Engineer: An arginine on one strand of our target has several antibody side chains gathered around it. The target is the energy transducer TonB from Parashewanella hymeniacidonis, and the binder is an antibody Fv.

The target sequence: MPINAAGKFNQYWITEKDQQNTILTLKQRNLLQKHSVKVVATYLVDSNGNVYDVKITESNGEGLFAEKVKLSLQRRVYKPAKTNPNRQPVYNRSQAEFAINKK

The starting design: VH: EVQLVESGGGLVQPGGSLRLSCAASGYTESFRTINWVRQAPGKGLEWVGRIYAKYKNIQYSGKFKGRFTISADTSKNTAYLQMNSLRAEDTAVYYCARSDIELDPALVVWGQGTLVTVSS VL: DIQMTQSPSSLSASVGDRVTITCRSSQSLQDNNGNNLLEWYQQKPGKAPKLLIYKASTLQSGVPSRFSGSGSGTDFTLTISSLQPEDFATYYCFQNFFRPLTFGQGTKVEIK

Folding the sequences together gives this model.
């Protein structure tokens, strides 16, 4: 029975596996030259730390980063935080951000 | 400025079908969600479902999934609500509504509503 | 599903009164960024709803400053500091946090 993490997601689940594709298309790179991109998603983390039911709900990125976020979340695996010994499933709404680092 | 206009409402018999349209005009972005919200006569507001038009990600209230189908035609800036197996309790004004605040899903733009009456 | 309960179901008030309407959700509406995905809508008879407040406390553009929202988590309040004749309407809270999205049952504000 999932509950809302209520801004306390890290008290329930901690990232164990996170594979992110860092390759950007030309359109993605060009957009990031203009501004950072934020993508808002909702998802479920089950009692095994697996991510389900990923939905992109908002973005300022013209759709260019939505699939990248969705795939990243679908591949992510979590382990229970020390404060979550019972492996409580949670709903989460979170925001990912993409920006170009300059050196 | 974005405007929404619903159409396609009318009188239909129980068991019938009806397709509602929600046409958007003005400058629009394809990533805005379009929501369908209904209101039975003298009753409160009820969310039916939504579509994230760019990705056709569709979410339904469980009450309506299976009888109602949401779709969109982005080339026409139009969302649709296909209603099948209509019942008397589906009688309502149907609104479409969309977001217009960056990174916030709040329902800023509403159409005028279209009345669906399901009656013998 | 997240259930939304408004109180009161109706109230009578005079122009100039301070009016408060409460909304309680069955689960927290706070996301991982600290935002509360709770909105307030005003609806007049025969008209579409109008957004007043989003993220629990942010006033929508063009909405008079006599409207304010407060609360977090599960308990939220809409306040009208000095009721005006055009404010007699039905008010709905709405959770836009997680599917299925749900409205409160509404609060009718009537002239006394």
């Amino acid at each position: 029975m999932p509950i809302n993490a209520a801004g306390k997601f890290n008290q329930y689940w901690i990232t164990e596996k996170d594979q992110q594709n860092t390759i950007l298309t030309l359109k993605q790179r060009n957009l990031l030259q203009k501004h950072s991109v934020k993508v808002v998603a909702t998802y479920l983390v089950d009692s095994n730390g697996n991510v389900y039911d990923v939905k992109i709900t908002e973005s300022n990125g013209e759709g260019l980063f939505a699939e990248k976020v969705k795939l990243s979340l679908q591949r992510r695996v979590y382990k229970p935080a020390k404060t979550n010994p019972n492996r409580q499933p949670v709903y989460n709404r979170s925001q990912a951000e993409f920006a170009i680092n300059k050196k | 400025e974005v405007q929404l206009v619903e159409s396609g409402g009318g009188l239909v018999q129980p068991g019938g079908s009806l397709r509602l349209s929600c046409a958007a005009s003005g400058y629009t972005e394809s990533f805005r969600t379009i929501n369908w919200v209904r209101q039975a006569p003298g009753k409160g507001l009820e969310w039916v479902g939504r579509i994230y038009a760019k990705y056709k990600n569709i979410q339904y209230s469980g009450k309506f999934k299976g009888r109602f189908t949401i779709s969109a035609d982005t080339s026409k800036n139009t969302a649709y609500l296909q209603m099948n197996s209509l019942r008397a309790e589906d009688t309502a004004v149907y609104y479409c509504a969309r977001s217009d605040i960056e990174l916030d899903p709040a329902l800023v733009v509403w159409g005028q509503g279209t009345l669906v009456t399901v009656s013998s | 599903d997240i259930q939304m309960t408004q109180s009161p179901s109706s109230l009578s008030a005079s122009v100039g009164d301070r009016v408060t309407i409460t909304c309680r959700s069955s689960q927290s509406l706070q996301d991982n960024n600290g935002n509360n995905l709770l909105e307030w809508y005003q609806q007049k008879p025969g008209k579409a709803p109008k957004l007043l407040i989003y993220k629990a406390s942010t006033l929508q553009s063009g909405v008079p400053s006599r409207f304010s929202g407060s609360g977090s988590g599960t308990d939220f309040t809409l306040t009208i500091s000095s009721l005006q004749p055009e404010d007699f309407a039905t008010y709905y809270c709405f959770q836009n946090f997680f599917r299925p999205l749900t409205f409160g049952q509404g609060t009718k504000v009537e002239i006394k």

Analyst: That is target Arg93, with each chain numbered sequentially rather than by an antibody scheme. Every structure and binding outcome here is a computed prediction, not a measurement. VL Asp31 forms a salt bridge with that arginine, while VL Leu37 and Phe97 rest against it. VH meets the target's stretch from Ile56 to Asn60 and reaches the helix at Ala66.

Engineer: I'm worried VH K54S + VL L37S might wreck binding. Should I be?

Analyst: Yes, binding is predicted to worsen greatly. VH Lys54, in CDR-H2, only grazes target Glu62, while VL Leu37, in CDR-L1, lies against target Arg93. The candidate has no reliable pose. Serine may be too short to support the arginine, but neither replacement is tested alone.

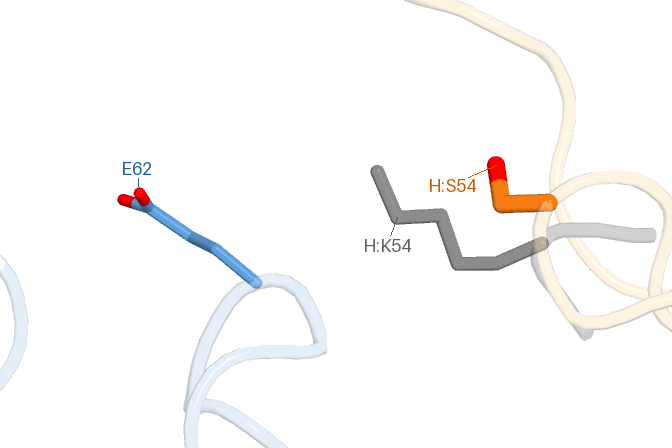
VH K54S on the earlier pose near target Glu62, with the old side chain gray, the new one orange and the target blue. Dashes in these pictures mark polar contacts in a single prediction; the text goes by what most predictions agree on, which may be fewer bonds.

Engineer: Is binding better after VH N57D, or not?

Analyst: Better, yes, as modelled. In CDR-H2, VH Asn57 hardly reaches target Ile56. Aspartate rests against target Lys55 and Ile56, hydrogen-bonds to the latter's backbone and forms a salt bridge with target Lys70. A negative charge probably suits this lysine-flanked spot. VH Thr33 also gains hydrogen bonds, although CDR-L1 loses some contact around target Arg93. This becomes the best design so far.

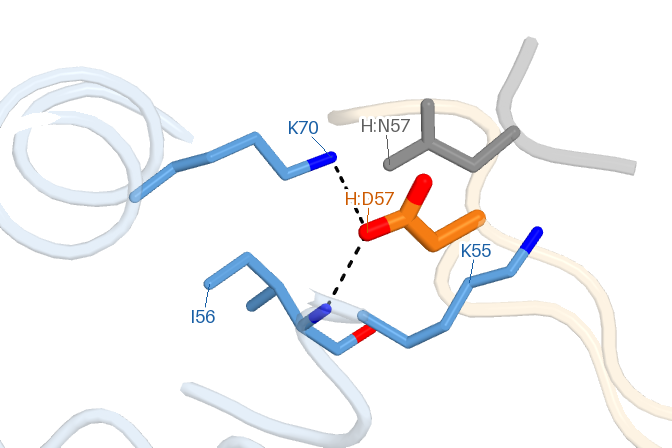
VH N57D with target Lys55, Ile56 and Lys70.

Engineer: Say whether VH K54G + VL F97L raises binding.

Analyst: It does in the prediction, and both carry forward. VH Lys54, by now against target Glu62, gives way to a glycine that skims target Gly63. In CDR-L3, VL Phe97 touches target Asn4, Ala6 and Arg93, whereas leucine keeps only Ala6. VH Phe31 picks up target Glu62. Smaller side chains may let the loops settle, but the credit can't be divided.

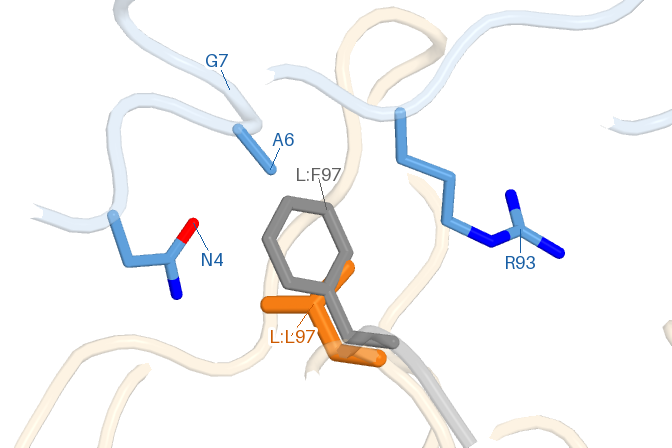
VL F97L with target Asn4, Ala6, Gly7 and Arg93.

Engineer: Should I worry that VH F31Y + I58T might hurt binding?

Analyst: No, the pair is expected to enhance it, and both stay. In CDR-H1, VH Tyr31 keeps phenylalanine's contact with target Glu62 but drops Gly63. VH Thr58, in CDR-H2, keeps isoleucine's backbone hydrogen bond to target Lys55. The pose shifts, bringing VH Glu102 against target Asn60 and VH Leu103 against target Lys38 and Ser59, which may explain the gain.

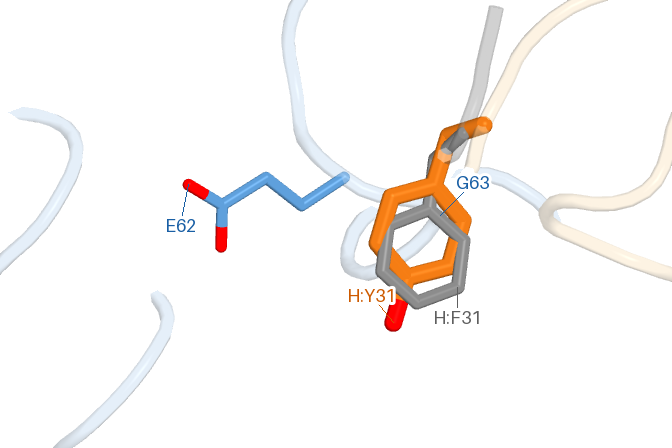
VH F31Y with target Glu62 and Gly63.

Engineer: Is binding better after VH Y52N, or not?

Analyst: Not. It's predicted to be much worse. This CDR-H2 tyrosine lies across target Ile56, Thr57 and Glu58, a stretch that asparagine merely brushes. The pose moves, and VH Tyr55 loses target Lys70. The broad ring probably seats the loop on the strand in a way a small amide cannot.

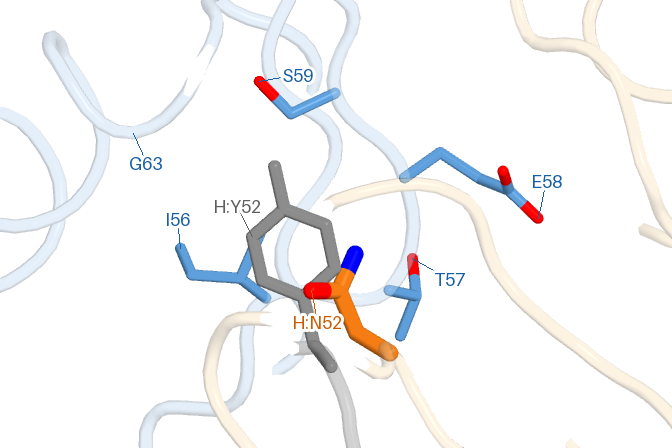
VH Y52N with target Ile56, Thr57, Glu58 and Ser59.

Engineer: Say whether VH R32G raises binding.

Analyst: It doesn't; it sharply lowers predicted binding. VH Arg32, in CDR-H1, has no consistent target contact, and glycine only grazes target Glu58, so local contacts don't explain this. Elsewhere, VH Pro105 loses target Glu58 and VL Gln27 loses target Tyr91. Glycine may make the loop too flexible.

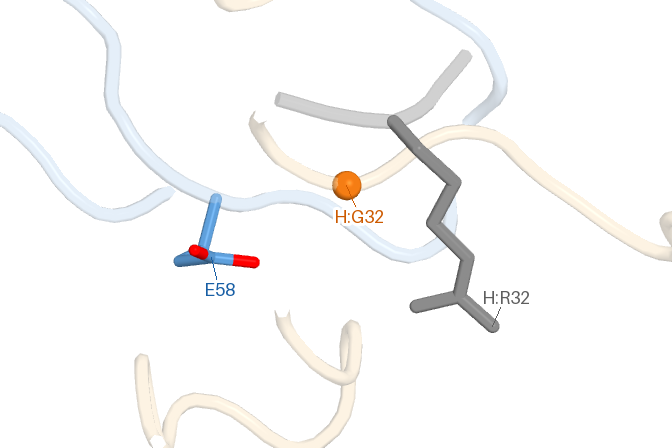
VH R32G with target Glu58.

Engineer: I'm worried about what VH Y55E does to binding. Should I be?

Analyst: Yes, computed binding falls steeply. VH Tyr55, in CDR-H2, leans on the target's helix at Ala66, Glu67 and Lys70. With glutamate, no dependable pose emerges. Losing the ring's surface and putting an acid near target Glu67 could both hurt.

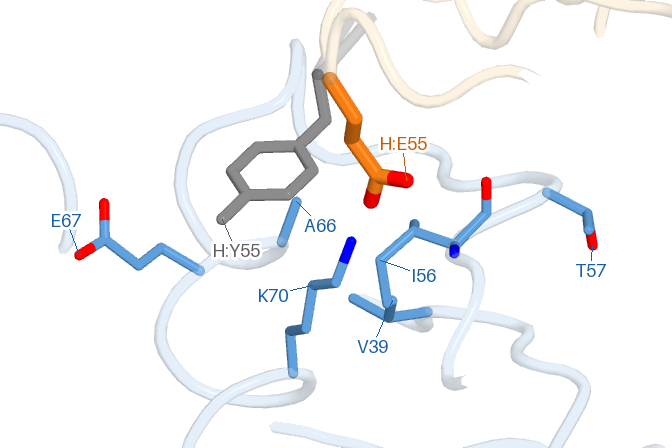
VH Y55E on the earlier pose, with target Ala66, Glu67 and Lys70.

Engineer: Is binding better after VH Y55Q, or not?

Analyst: Not. It's far worse in the prediction. Glutamine replaces the same ring against the helix, and the binder's placement is again uncertain. Since glutamine is neutral, charge repulsion alone is unlikely to explain this position's sensitivity.

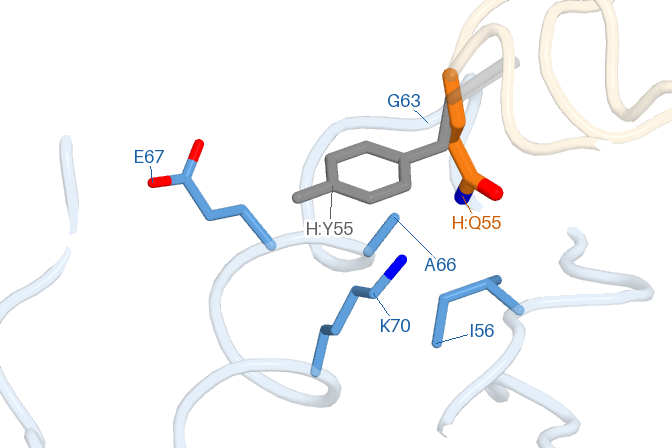
VH Y55Q on the earlier pose, with target Ala66, Glu67 and Lys70.

Engineer: Say whether VH P105I + VL L97E raises binding.

Analyst: It doesn't; modelled binding drops a long way. In CDR-H3, VH Pro105 sits against target Glu58, while isoleucine finds no lasting partner. VL Leu97, by now touching target Asn4, Tyr91 and Arg93, becomes a glutamate paired with that arginine. The pose shifts, and VH Glu102 and Leu103 lose contacts. The new salt bridge apparently can't repay the lost packing, though either replacement could be responsible.

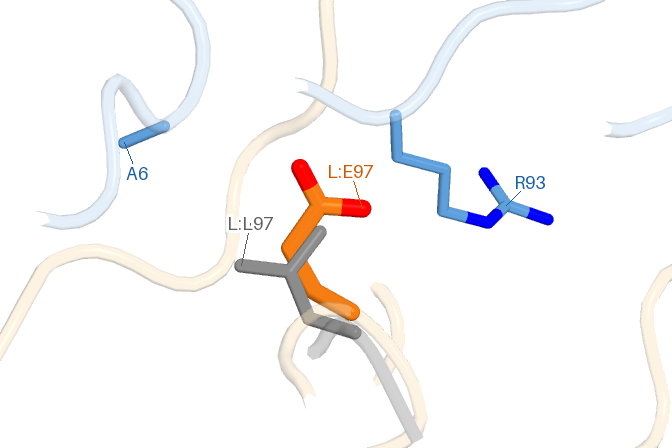
VL L97E with target Ala6 and Arg93, the old binder overlaid on the new pose.

Engineer: Should I fear for binding with VH D57N + D104W?

Analyst: Yes, it's predicted to weaken severely. The first replacement removes the charge that pairs with target Lys70. The second puts a bulky ring in CDR-H3, where VH Asp104 just skirts target Glu58. No convincing pose results. Undoing the earlier gain probably hurts, and tryptophan's share is unknown.

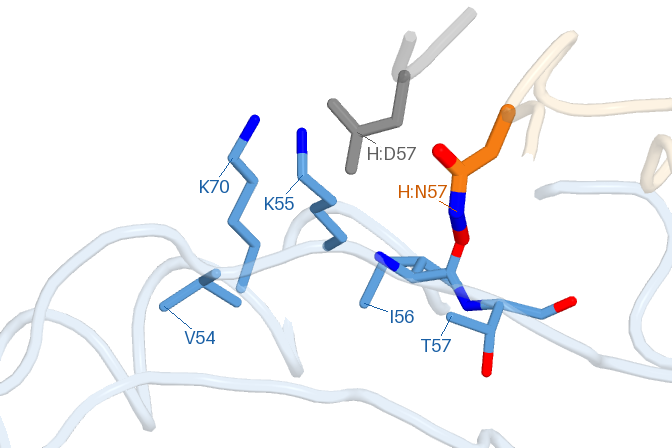
VH D57N with target Lys55, Ile56 and Lys70.

Engineer: Is binding better after VH Y31F, or not?

Analyst: Not better; predicted binding is about unchanged, so tyrosine stays. Either ring rests on target Glu62, and the hydroxyl seems dispensable. That suggests VH I58T mattered more in the earlier pair, although its own contact doesn't show why.

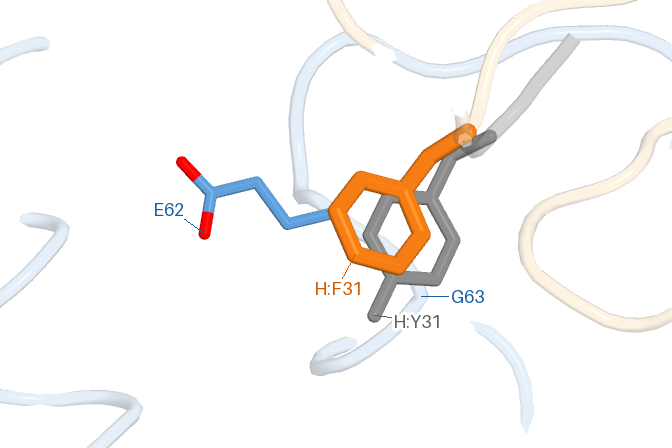
VH Y31F with target Glu62 and Gly63.

Engineer: Say whether VH Y55F + VL D31E raises binding.

Analyst: It doesn't; expected binding is much lower, with no trustworthy pose. The VH ring against the target's helix loses its hydroxyl, and the CDR-L1 acid paired with target Arg93 grows by one carbon. Both changes are conservative, so at least one site seems to need a precise fit.

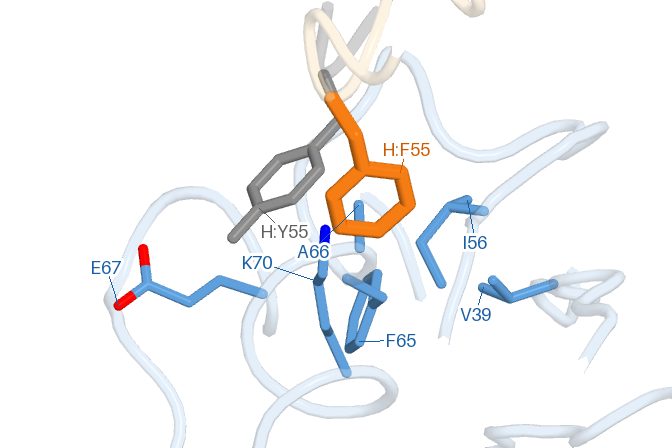
VH Y55F on the earlier pose, with target Ala66, Glu67 and Lys70.

Engineer: I'm worried VH Y31F + VL D31G might spoil binding. Should I be?

Analyst: Yes, a large loss is predicted, and the pose is unresolved. The VH replacement beside target Glu62 is about neutral alone, which points to VL D31G. Glycine can supply neither aspartate's packing nor its salt bridge with target Arg93, and it may also loosen the loop.

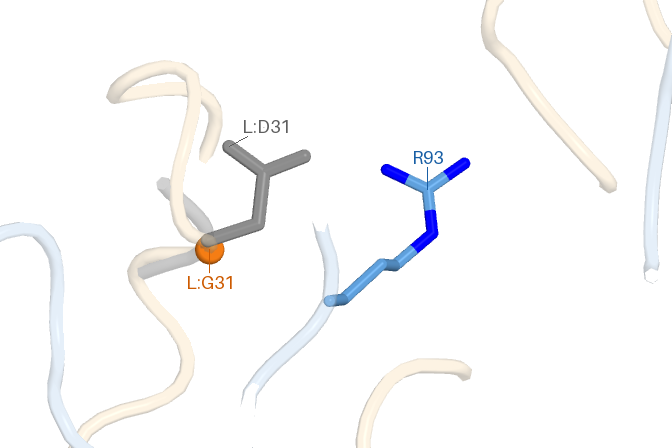
VL D31G on the earlier pose, with target Arg93.

Engineer: Is binding better after VH Y55W, or not?

Analyst: Not. It's computed to be far worse, with no settled placement. Tryptophan is aromatic too, but its larger double ring may not fit where tyrosine meets target Ala66, Glu67 and Lys70. Taken with glutamate and glutamine, this suggests the helix prefers tyrosine's particular shape.

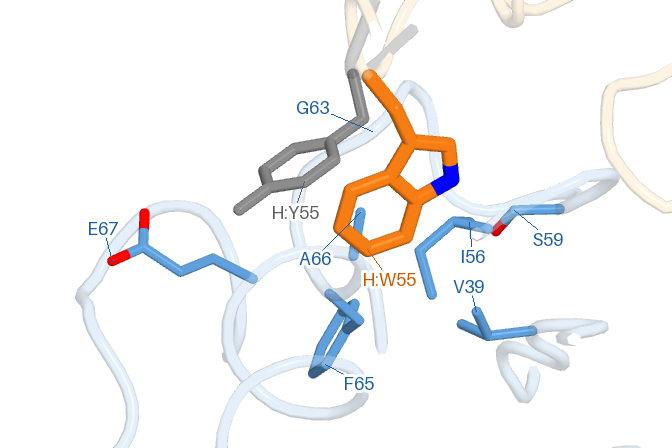
VH Y55W on the earlier pose, with target Phe65, Ala66 and Glu67.

Engineer: Say whether VL D31P + R99K raises binding.

Analyst: It doesn't; predicted binding falls heavily, and the pose is uncertain. Proline removes the acid facing target Arg93 and constrains the backbone. In CDR-L3, lysine keeps the charge of VL Arg99 but may not reproduce its salt bridge with target Asp53. Their effects can't be separated.

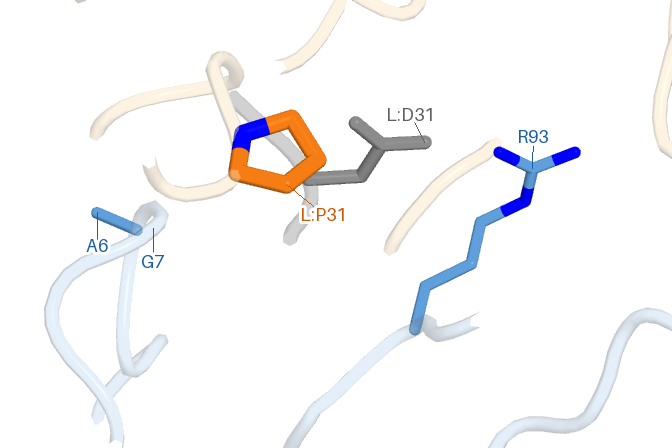
VL D31P on the earlier pose, with target Ala6, Gly7 and Arg93.

Engineer: Should I worry that VH G54S + VL Q30N might damage binding?

Analyst: Yes, it's modelled as much weaker, without a reliable pose. VH Gly54 only skims target Gly63, and VL Gln30, in CDR-L1, bonds to target Asn4 through its own backbone, so the contacts explain little. Both candidates with VH Ser54 fare badly, but each carries a second replacement.

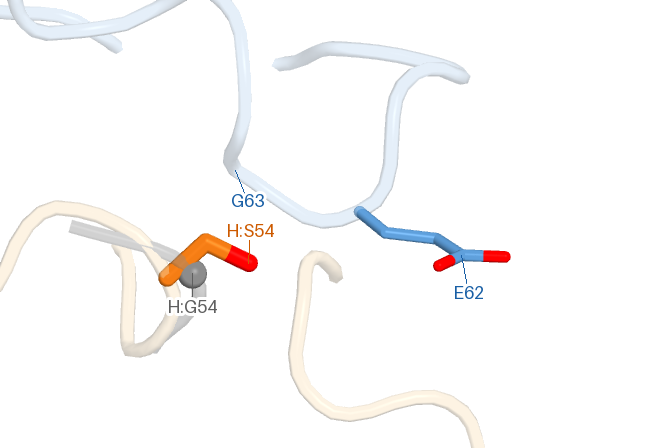
VH G54S on the earlier pose, with target Glu62 and Gly63.

Engineer: Is binding better after VH D104N, or not?

Analyst: Better, yes, by prediction, making this the best design so far. Aspartate and asparagine alike hardly reach target Glu58, and the contact gained is elsewhere, between VL Phe98 and target Tyr43. Removing a charge near a target acid without adding tryptophan's bulk may ease repulsion, though the contacts don't establish that.

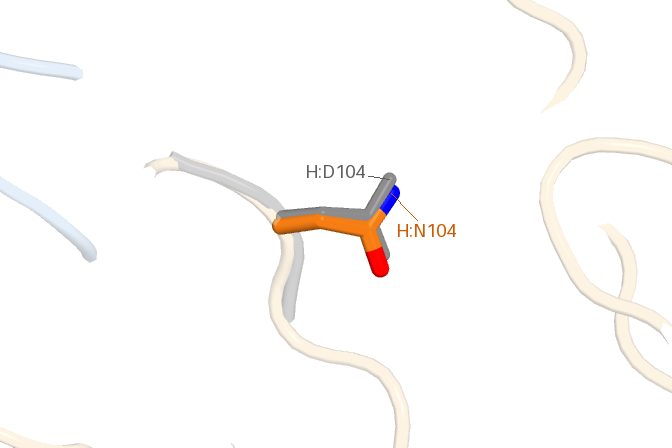
VH D104N, with no target residue near enough to draw.

Engineer: Say whether VL S28I + Q30Y raises binding.

Analyst: It doesn't; predicted binding is essentially flat, so neither is kept. Both CDR-L1 positions retain their backbone hydrogen bonds to target Asn4, and both larger side chains add contact with target Ala6. Extra packing on this target loop seems to bring little.

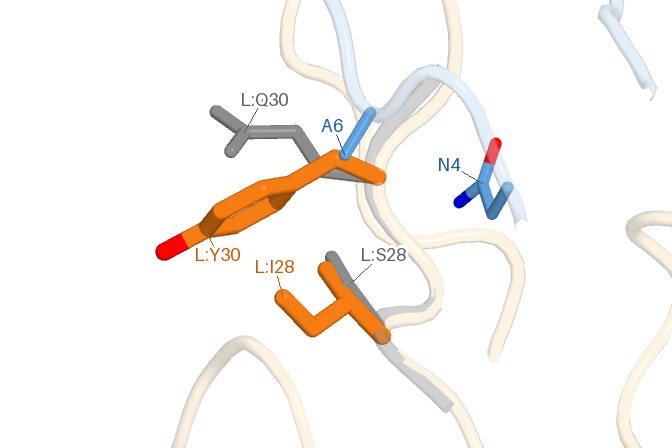
VL S28I + Q30Y with target Asn4 and Ala6.

Engineer: Which design is best overall?

Analyst: The one with VH F31Y + K54G + N57D + I58T + D104N and VL F97L. Its predicted binding is far better than the starting design's, and its interface is modelled with confidence.

Its sequence: VH: EVQLVESGGGLVQPGGSLRLSCAASGYTESYRTINWVRQAPGKGLEWVGRIYAGYKDTQYSGKFKGRFTISADTSKNTAYLQMNSLRAEDTAVYYCARSDIELNPALVVWGQGTLVTVSS VL: DIQMTQSPSSLSASVGDRVTITCRSSQSLQDNNGNNLLEWYQQKPGKAPKLLIYKASTLQSGVPSRFSGSGSGTDFTLTISSLQPEDFATYYCFQNLFRPLTFGQGTKVEIK

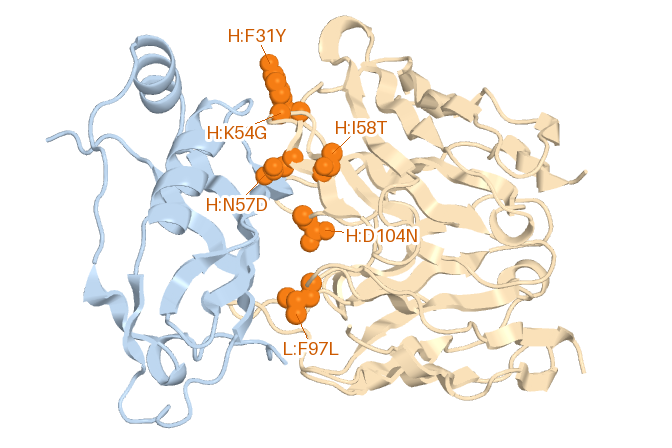
The whole final complex, with the target pale blue, the binder pale orange and side chains that differ from the start as orange spheres.

Engineer: So what does this target want from a binder?

Analyst: In VH, the predictions favor Tyr52 across the target's strand, Tyr55 against its helix and an acid, Asp57, by target Lys70. Either phenylalanine or tyrosine serves at VH position 31. They also favor neutral VH Asn104, flanked by the nonpolar packing of VH Leu103 and Pro105. In VL, they favor keeping Asp31 paired with target Arg93, Leu37 and Leu97 against that arginine, and Arg99 paired with target Asp53, though that evidence comes from combined replacements.

They weigh against shrinking VH Tyr52, exchanging VH Tyr55 and putting glycine in place of VH Arg32, even though that arginine has no steady hold on the target. Every candidate that alters VL Asp31 also fares badly. Finally, they give little reason to chase contacts for their own sake, since extra bulk against target Ala6 leaves predicted binding about where it is.